# Mutating a minibinder against a phage tail assembly chaperone

The binder covers a largely helical surface on a phage tail assembly chaperone from Hyphomicrobiales. Aromatic and aliphatic side chains make up much of this surface, along with charged residues from the helices and an adjoining loop.

Target sequence: MLRWHLEWAERAEWLADLAEEEGAVPAALLARPDLPEHLTFVWDAFWDLSNDRALGFGVVGPIPWSSIDRYAGRVGVSDPEEFERLSRLIRAMDTVWRERMREDMKTAGNP

Starting binder, 89 residues: MSKEEKRFLKIVEEAEEYVESFERLIKEIEENPDSEYAQQLAFLLYVYIKEEIKEFEEIIKNSKDPEIVERAKEMKKIYKEFLKILESN

Backbone model:
């Protein structure tokens, strides 16, 4: 489970909801980092795709290539070079995330 | 300009454009590094910057335009500095 991802997503939604209700934007939302557009896109894709991985029995499975391919098609990434770049970034994030999850499982005493 | 040199130029130009944004984002991480926001942002930047450095290395090795090669070397230097900060967090 991506606990820290869920906590981050909930905080962002809460801040956006507060801005809509109060008619004022909290300072954190007004000072939102100037993210490159494709970084935001890749970030959202990674967390959406993370729902497709296999988890359990001490195993943290990779995001399936077929899931990345299907996602890219649905969001309109049809250029082969753009797809290759997206796929590399998703896989790189997945590698780092899986290594951290495996370490967390060791500290928690998972078999 | 060949298709590959046009790709190299685009990568370098995008990298140059984002330097100020990455400087601000890294400063935000350093201001509150234990926060969940900073940890998630550091994860995103770490992966992205590491992959971009690989692109710069490809450009340095393969581009035939000396200006593009020099710009890629400068971006590699700057992005490696960002990476060192992120690796310490």
């Amino acid at each position: 489970m991506l606990r820290w991802h869920l906590e981050w997503a909930e905080r962002a939604e809460w801040l956006a909801d507060l801005a809509e209700e109060e008619g004022a934007v909290p300072a954190a939302l007004l000072a939102r980092p100037d993210l490159p557009e494709h970084l935001t896109f890749v970030w959202d894709a990674f967390w959406d795709l993370s729902n497709d991985r296999a988890l359990g029995f001490g195993v943290v499975g990779p995001i399936p290539w077929s899931s990345i391919d299907r996602y890219a098609g649905r969001v309109g990434v049809s250029d082969p070079e753009e797809f290759e770049r997206l796929s590399r970034l998703i896989r790189a994030m997945d590698t780092v995330w899986r290594e951290r999850m495996r370490e967390d499982m060791k500290t928690a005493g998972n078999p | 300009m060949s298709k590959e040199e046009k790709r190299f130029l685009k990568i370098v130009e995008e990298a140059e454009e984002y330097v100020e944004s990455f400087e601000r984002l890294i400063k935000e991480i350093e201001e509150n590094p234990d926060s969940e926001y900073a940890q998630q942002l550091a994860f995103l930047l770490y992966v992205y910057i590491k992959e971009e450095i690989k692109e710069f290395e490809e450009i340095i090795k393969n581009s035939k335009d000396p200006e593009i090669v020099e710009r890629a070397k400068e971006m590699k230097k700057i992005y490696k500095e960002f990476l060192k900060i992120l690796e310490s967090n």

All structures and effects on binding described here are inferred by computation, and none has been measured. Each mutant is made from the template, meaning the best design so far, and mutations always refer to the binder.

1. What happens when F43T is combined with E52I? Both lie in binder helix 2, where F43 packs against the target's W4, W43, F46, M93 and V96, and E52 forms a salt bridge with its R85. Predicted binding is about the same, and the template stays. In a shifted pose, T43 keeps M93 and V96 and hydrogen-bonds to target R100, while I52 only grazes R85. New contacts may offset those lost.

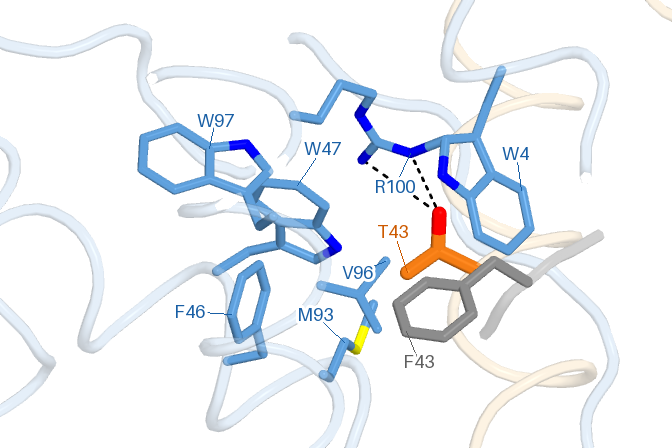
F43T, with the old side chain gray, the new one orange, and target residues including F46, M93, V96 and R100 blue. In every panel, a dashed line is a polar contact in that particular model; the text follows the consensus of the predictions, so the two can differ.

2. How does R7N fare, given that R7 in helix 1 only brushes target E81? The score is essentially unmoved. N7 rests against E81, while elsewhere the binder gains a hydrogen bond to the backbone of target H38 and loses one to R85, possibly an even trade.

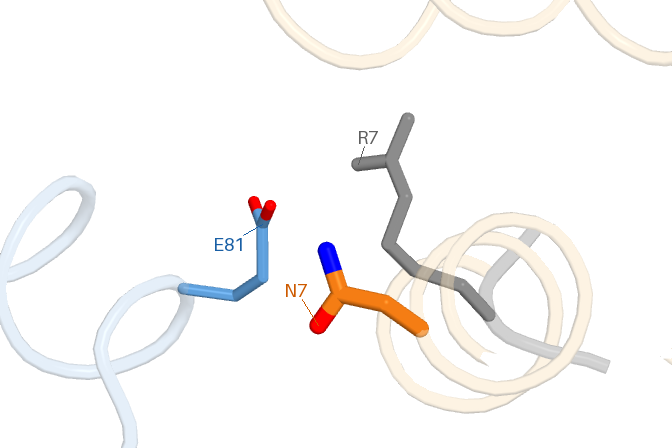
R7N beside target E81.

3. E28 in helix 1 has no lasting target contact, while L44 in helix 2 lies against target L39, W43 and M93. What follows from E28P with L44K? The pair is predicted to impair binding severely, and no reliable pose emerges. Proline may disrupt the helix and lysine may bury a charge, but their effects cannot be separated.

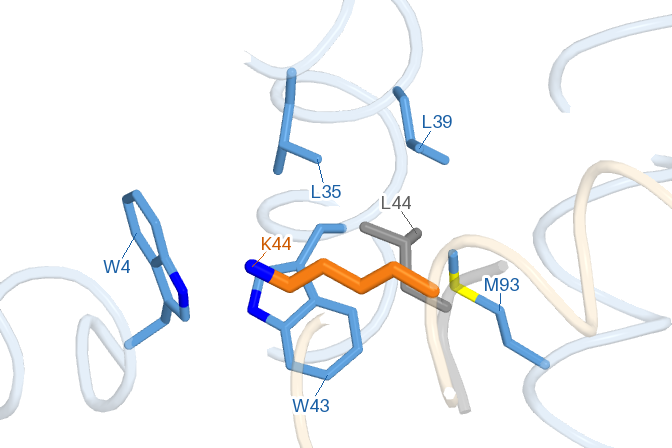
L44K with target L39, W43 and M93.

4. What if the same two residues, one free and one on that hydrophobic patch, undergo E28L and L44N? This mutant is a poorer predicted binder than the template. The pose moves, L28 reaches target A28 and P33, and N44 keeps W43 and M93 but loses L39. A polar amide plausibly suits the patch less than leucine does, although neither mutation is tested alone.

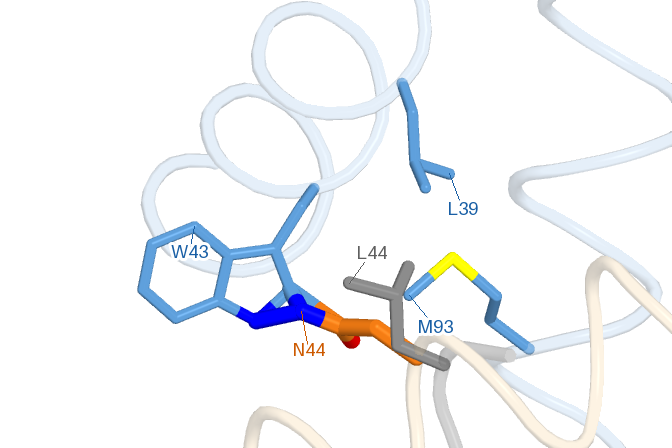
L44N among target L39, W43 and M93.

5. Does E28I with Q39D make a difference, when E28 lacks a steady partner and Q39 in helix 2 just reaches target R100? Predicted binding hardly changes. I28 skims target A31 and D39 makes no lasting contact, so both seem peripheral in this pose.

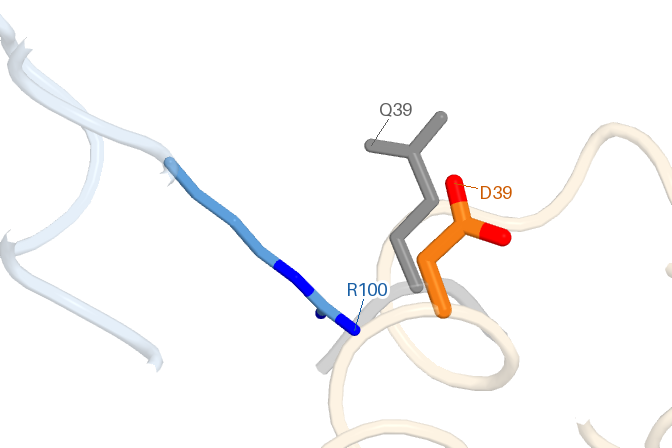
Q39D and target R100.

6. What comes of K3M, at a helix 1 position with no stable target contact? The mutation is computed to be neutral. Methionine finds no partner either, which probably explains the result.

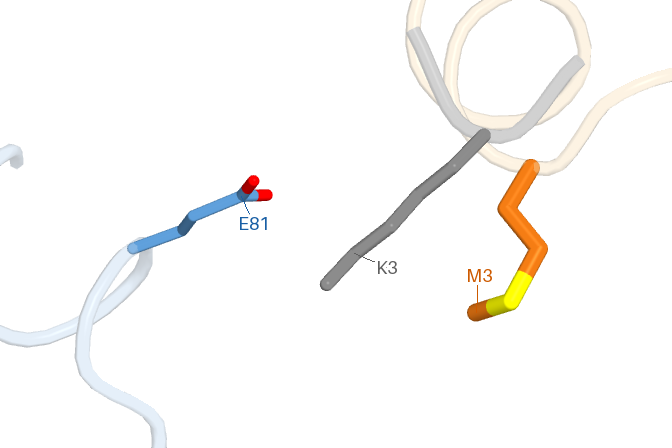
K3M shown with target E81.

7. V47 in helix 2 sits against target A92, M93 and V96. How does V47L compare? It is expected to hurt, and the mutant cannot be placed on the target with confidence. Leucine is also hydrophobic, so its greater length or different branching may be the difficulty.

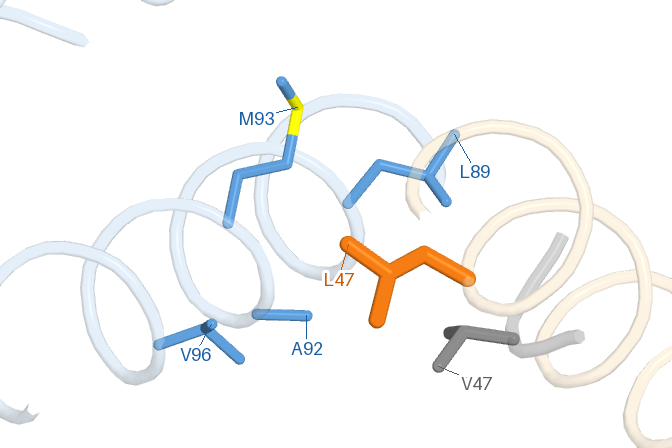
V47L with target L89, A92, M93 and V96.

8. What does Q40R do in helix 2, where glutamine touches target W8 and W43? The mutant is about level with the template by the score. R40 keeps W43 and exchanges W8 for target W47, suggesting that either long polar side chain can lie along these rings.

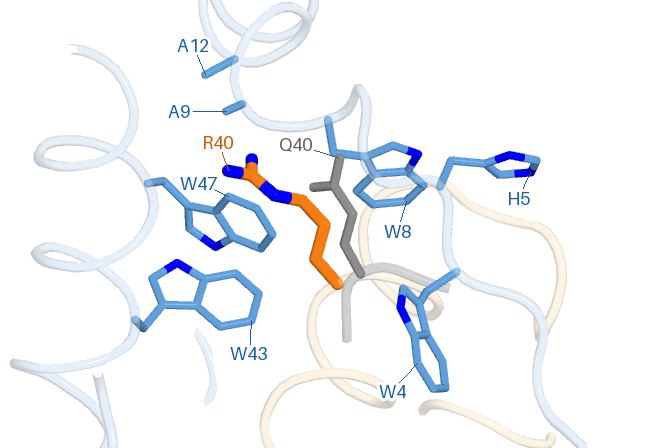
Q40R with target residues including W8, W43 and W47.

9. How does E28I fare alongside V47N, replacing an unengaged glutamate and the valine on target A92, M93 and V96? The combination is computed to be unfavorable, with no dependable pose. Since E28I is tolerated in mutant 5, suspicion falls on asparagine, which would bring a polar group to a nonpolar surface.

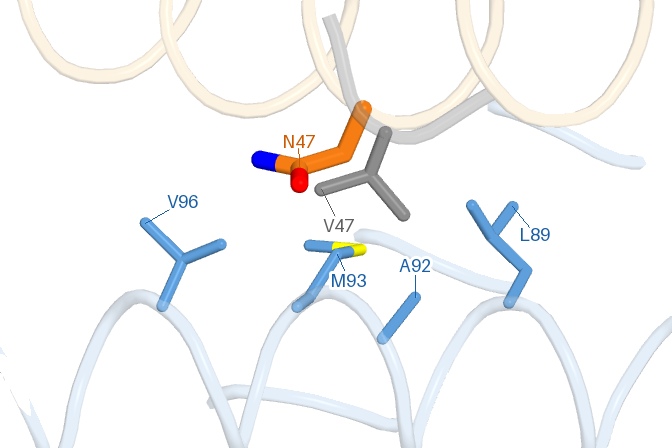
V47N with target L89, A92, M93 and V96.

10. In helix 2, Y37 contacts target W8 and P33, and E51 contacts target L89 and A92. What is the effect of Y37H plus E51M? The mutant is inferior by the score, so the starting design remains the template. H37 has no steady partner, and M51 lies against target R88 and L89. Lost tyrosine packing may contribute, but either mutation could be responsible.

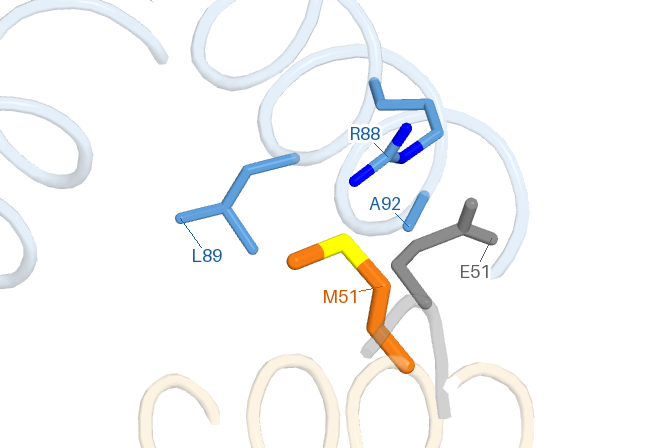
E51M near target R88, L89 and A92.

11. What results from E4K with Y48V? E4 in helix 1 has no regular target contact, whereas Y48 in helix 2 hydrogen-bonds to target H38 and R85 and packs against H38, L39 and L89. The pair is predicted to improve binding, and this mutant becomes the template. K4 remains unengaged, and V48 touches only L39. The binder shifts, its R24 bonding to the backbone of target D34 and its E28 pairing with target R32, though close to the like charge of D34. The smaller valine may permit this reseating, but its contribution is not isolated.

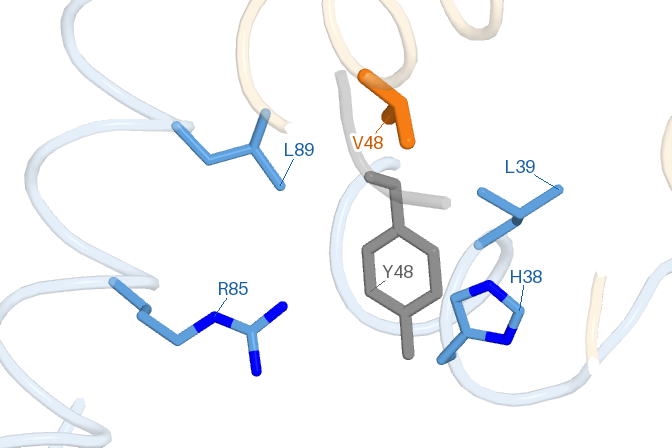
Y48V with target H38, L39, R85 and L89.

12. In the new template, E14 in helix 1 forms a salt bridge with target R85, and V47 touches target A92 and M93. Where do E14D and V47F lead? They are expected to hurt greatly, and the pose is uncertain. Aspartate may be too short for the bridge, and phenylalanine too bulky for a site where leucine is also disfavored.

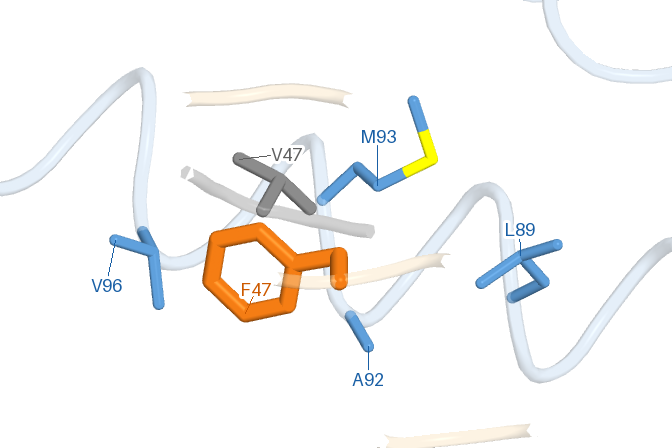
V47F with target L89, A92, M93 and V96.

13. E36 in helix 2 makes only glancing contact with target A28. What does E36W bring? A poorer predicted binder results. W36 reaches target W8 and L15, but the pose changes, separating binder E28 from target R32 and binder Y37 from target A28. The new packing apparently fails to repay that rearrangement.

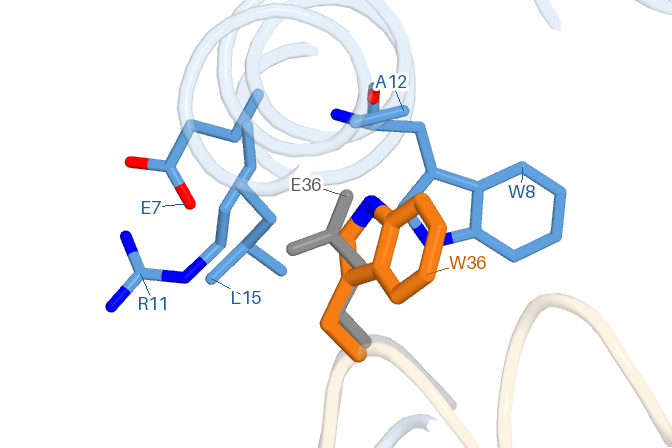
E36W with target residues including W8 and L15, the old binder overlaid on the new pose.

14. How do F22W and E55T perform, when F22 in helix 1 rests on target L39 and E55 in helix 2 pairs with target R88? They are computed to be strongly unfavorable. W22 still touches L39, but T55 has no lasting contact. The shifted binder also loses salt bridges from its K10 and E14 to target E82 and R85, respectively. The larger ring, the missing charge or both could be at fault.

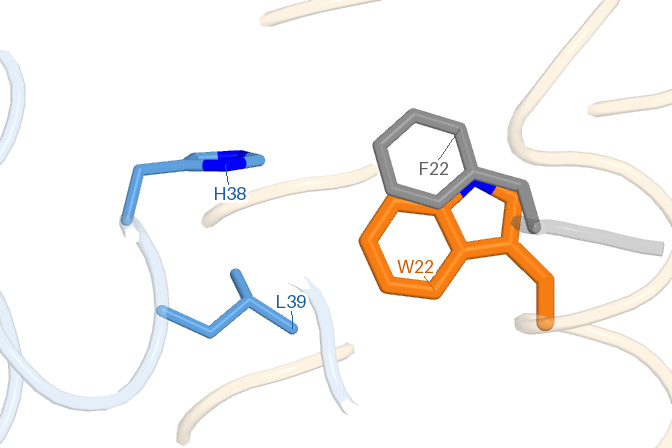
F22W beside target H38 and L39.

15. What about F22I alone, replacing the ring on target L39 with a branched aliphatic group? This mutant is far inferior by the score. I22 makes no steady contact, the pose moves, and binder E28 loses target R32. Isoleucine probably lacks the reach and flat shape of phenylalanine.

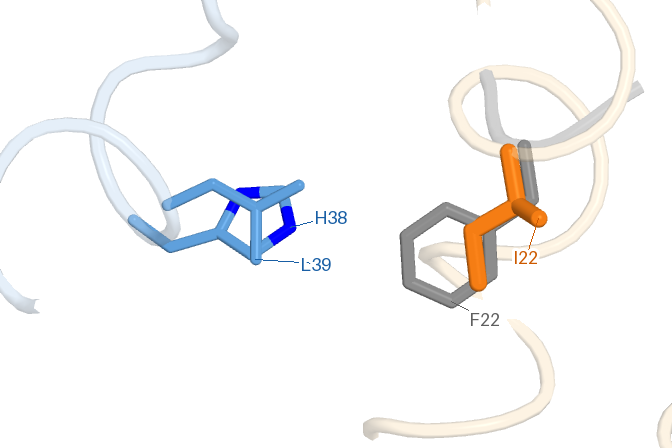
F22I with target H38 and L39.

16. Binder E14 pairs with target R85, while binder E28 pairs with target R32 near D34. What happens with E14R and E28Q? Together they are predicted to impair binding. R14 finds target E82 but sits near the positive R85, and Q28 is unengaged. Salt bridges from binder R7 and R24 to target E81 and D34 also disappear, suggesting a poorer overall charge match.

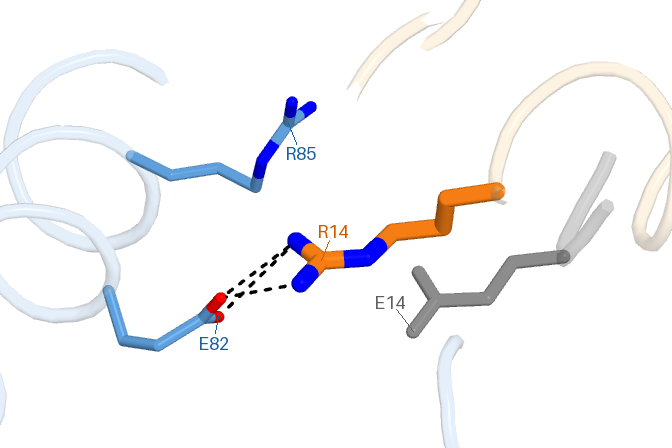
E14R with target E82 and R85.

17. What does F22Y do by adding a hydroxyl to the ring that contacts target L39? It is expected to help, and it is carried forward. Y22 packs against target H38 and hydrogen-bonds to it. Binder L45 now touches L39 and binder V47 regains target V96, although binder E52 loses its bridge to target R85. Tyrosine likely preserves a suitable ring size while adding a polar contact.

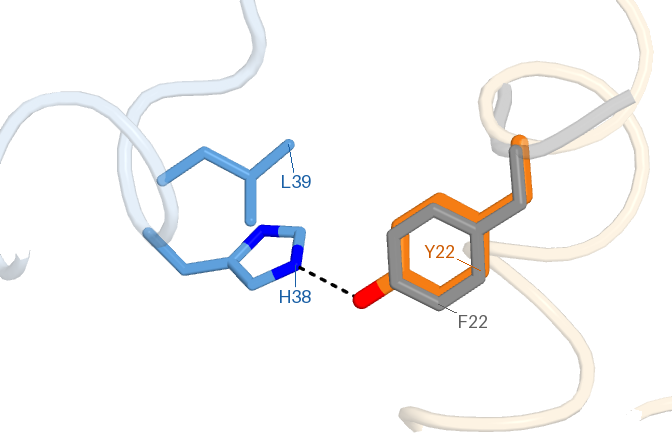
F22Y beside target H38 and L39.

The best design overall is mutant 17, carrying E4K, F22Y and Y48V. It is a far better predicted binder than the starting design, and its interface is modelled with confidence.

Final sequence: MSKKEKRFLKIVEEAEEYVESYERLIKEIEENPDSEYAQQLAFLLYVVIKEEIKEFEEIIKNSKDPEIVERAKEMKKIYKEFLKILESN

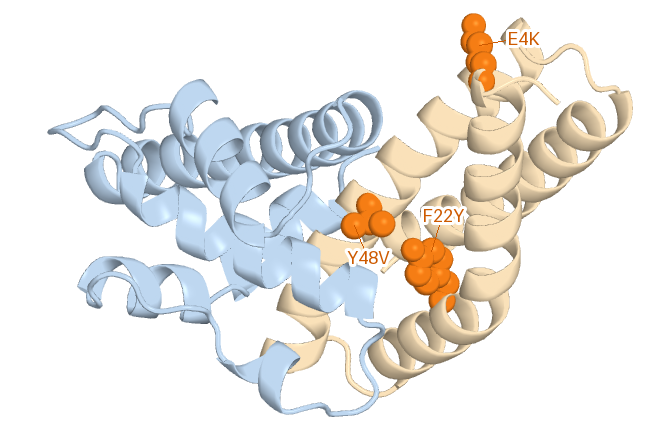
The final complex, with the target pale blue, the binder pale orange and the side chains that differ from the start as orange spheres.

On this target, the predictions favor a hydrophobic face on binder helix 2. Its F43, L44, L45, V47 and V48 together cover target L39, W43, F46, L89, A92, M93, V96 and W97. Size appears to matter: valine is preferred at binder position 47, and valine at 48 is favored over tyrosine when accompanied by E4K. Leucine is the best-supported choice at 44, whereas 43 accepts threonine, at least alongside E52I.

On helix 1, the predictions favor a single aromatic ring at position 22, preferably tyrosine for its hydrogen bond to target H38. Complementary charges surround this core in the final model: binder R7 meets target E81, binder R24 meets target D34, binder E28 meets target R32, and binder E14 and E55 meet target R85.

The predictions argue against isoleucine at binder position 22, tryptophan at 36 and leucine at 47. With less certainty, because the evidence comes from paired mutations, they also discourage polar residues at 44 or 47, phenylalanine at 47, tryptophan at 22, proline within helix 1 and charge reversal at 14.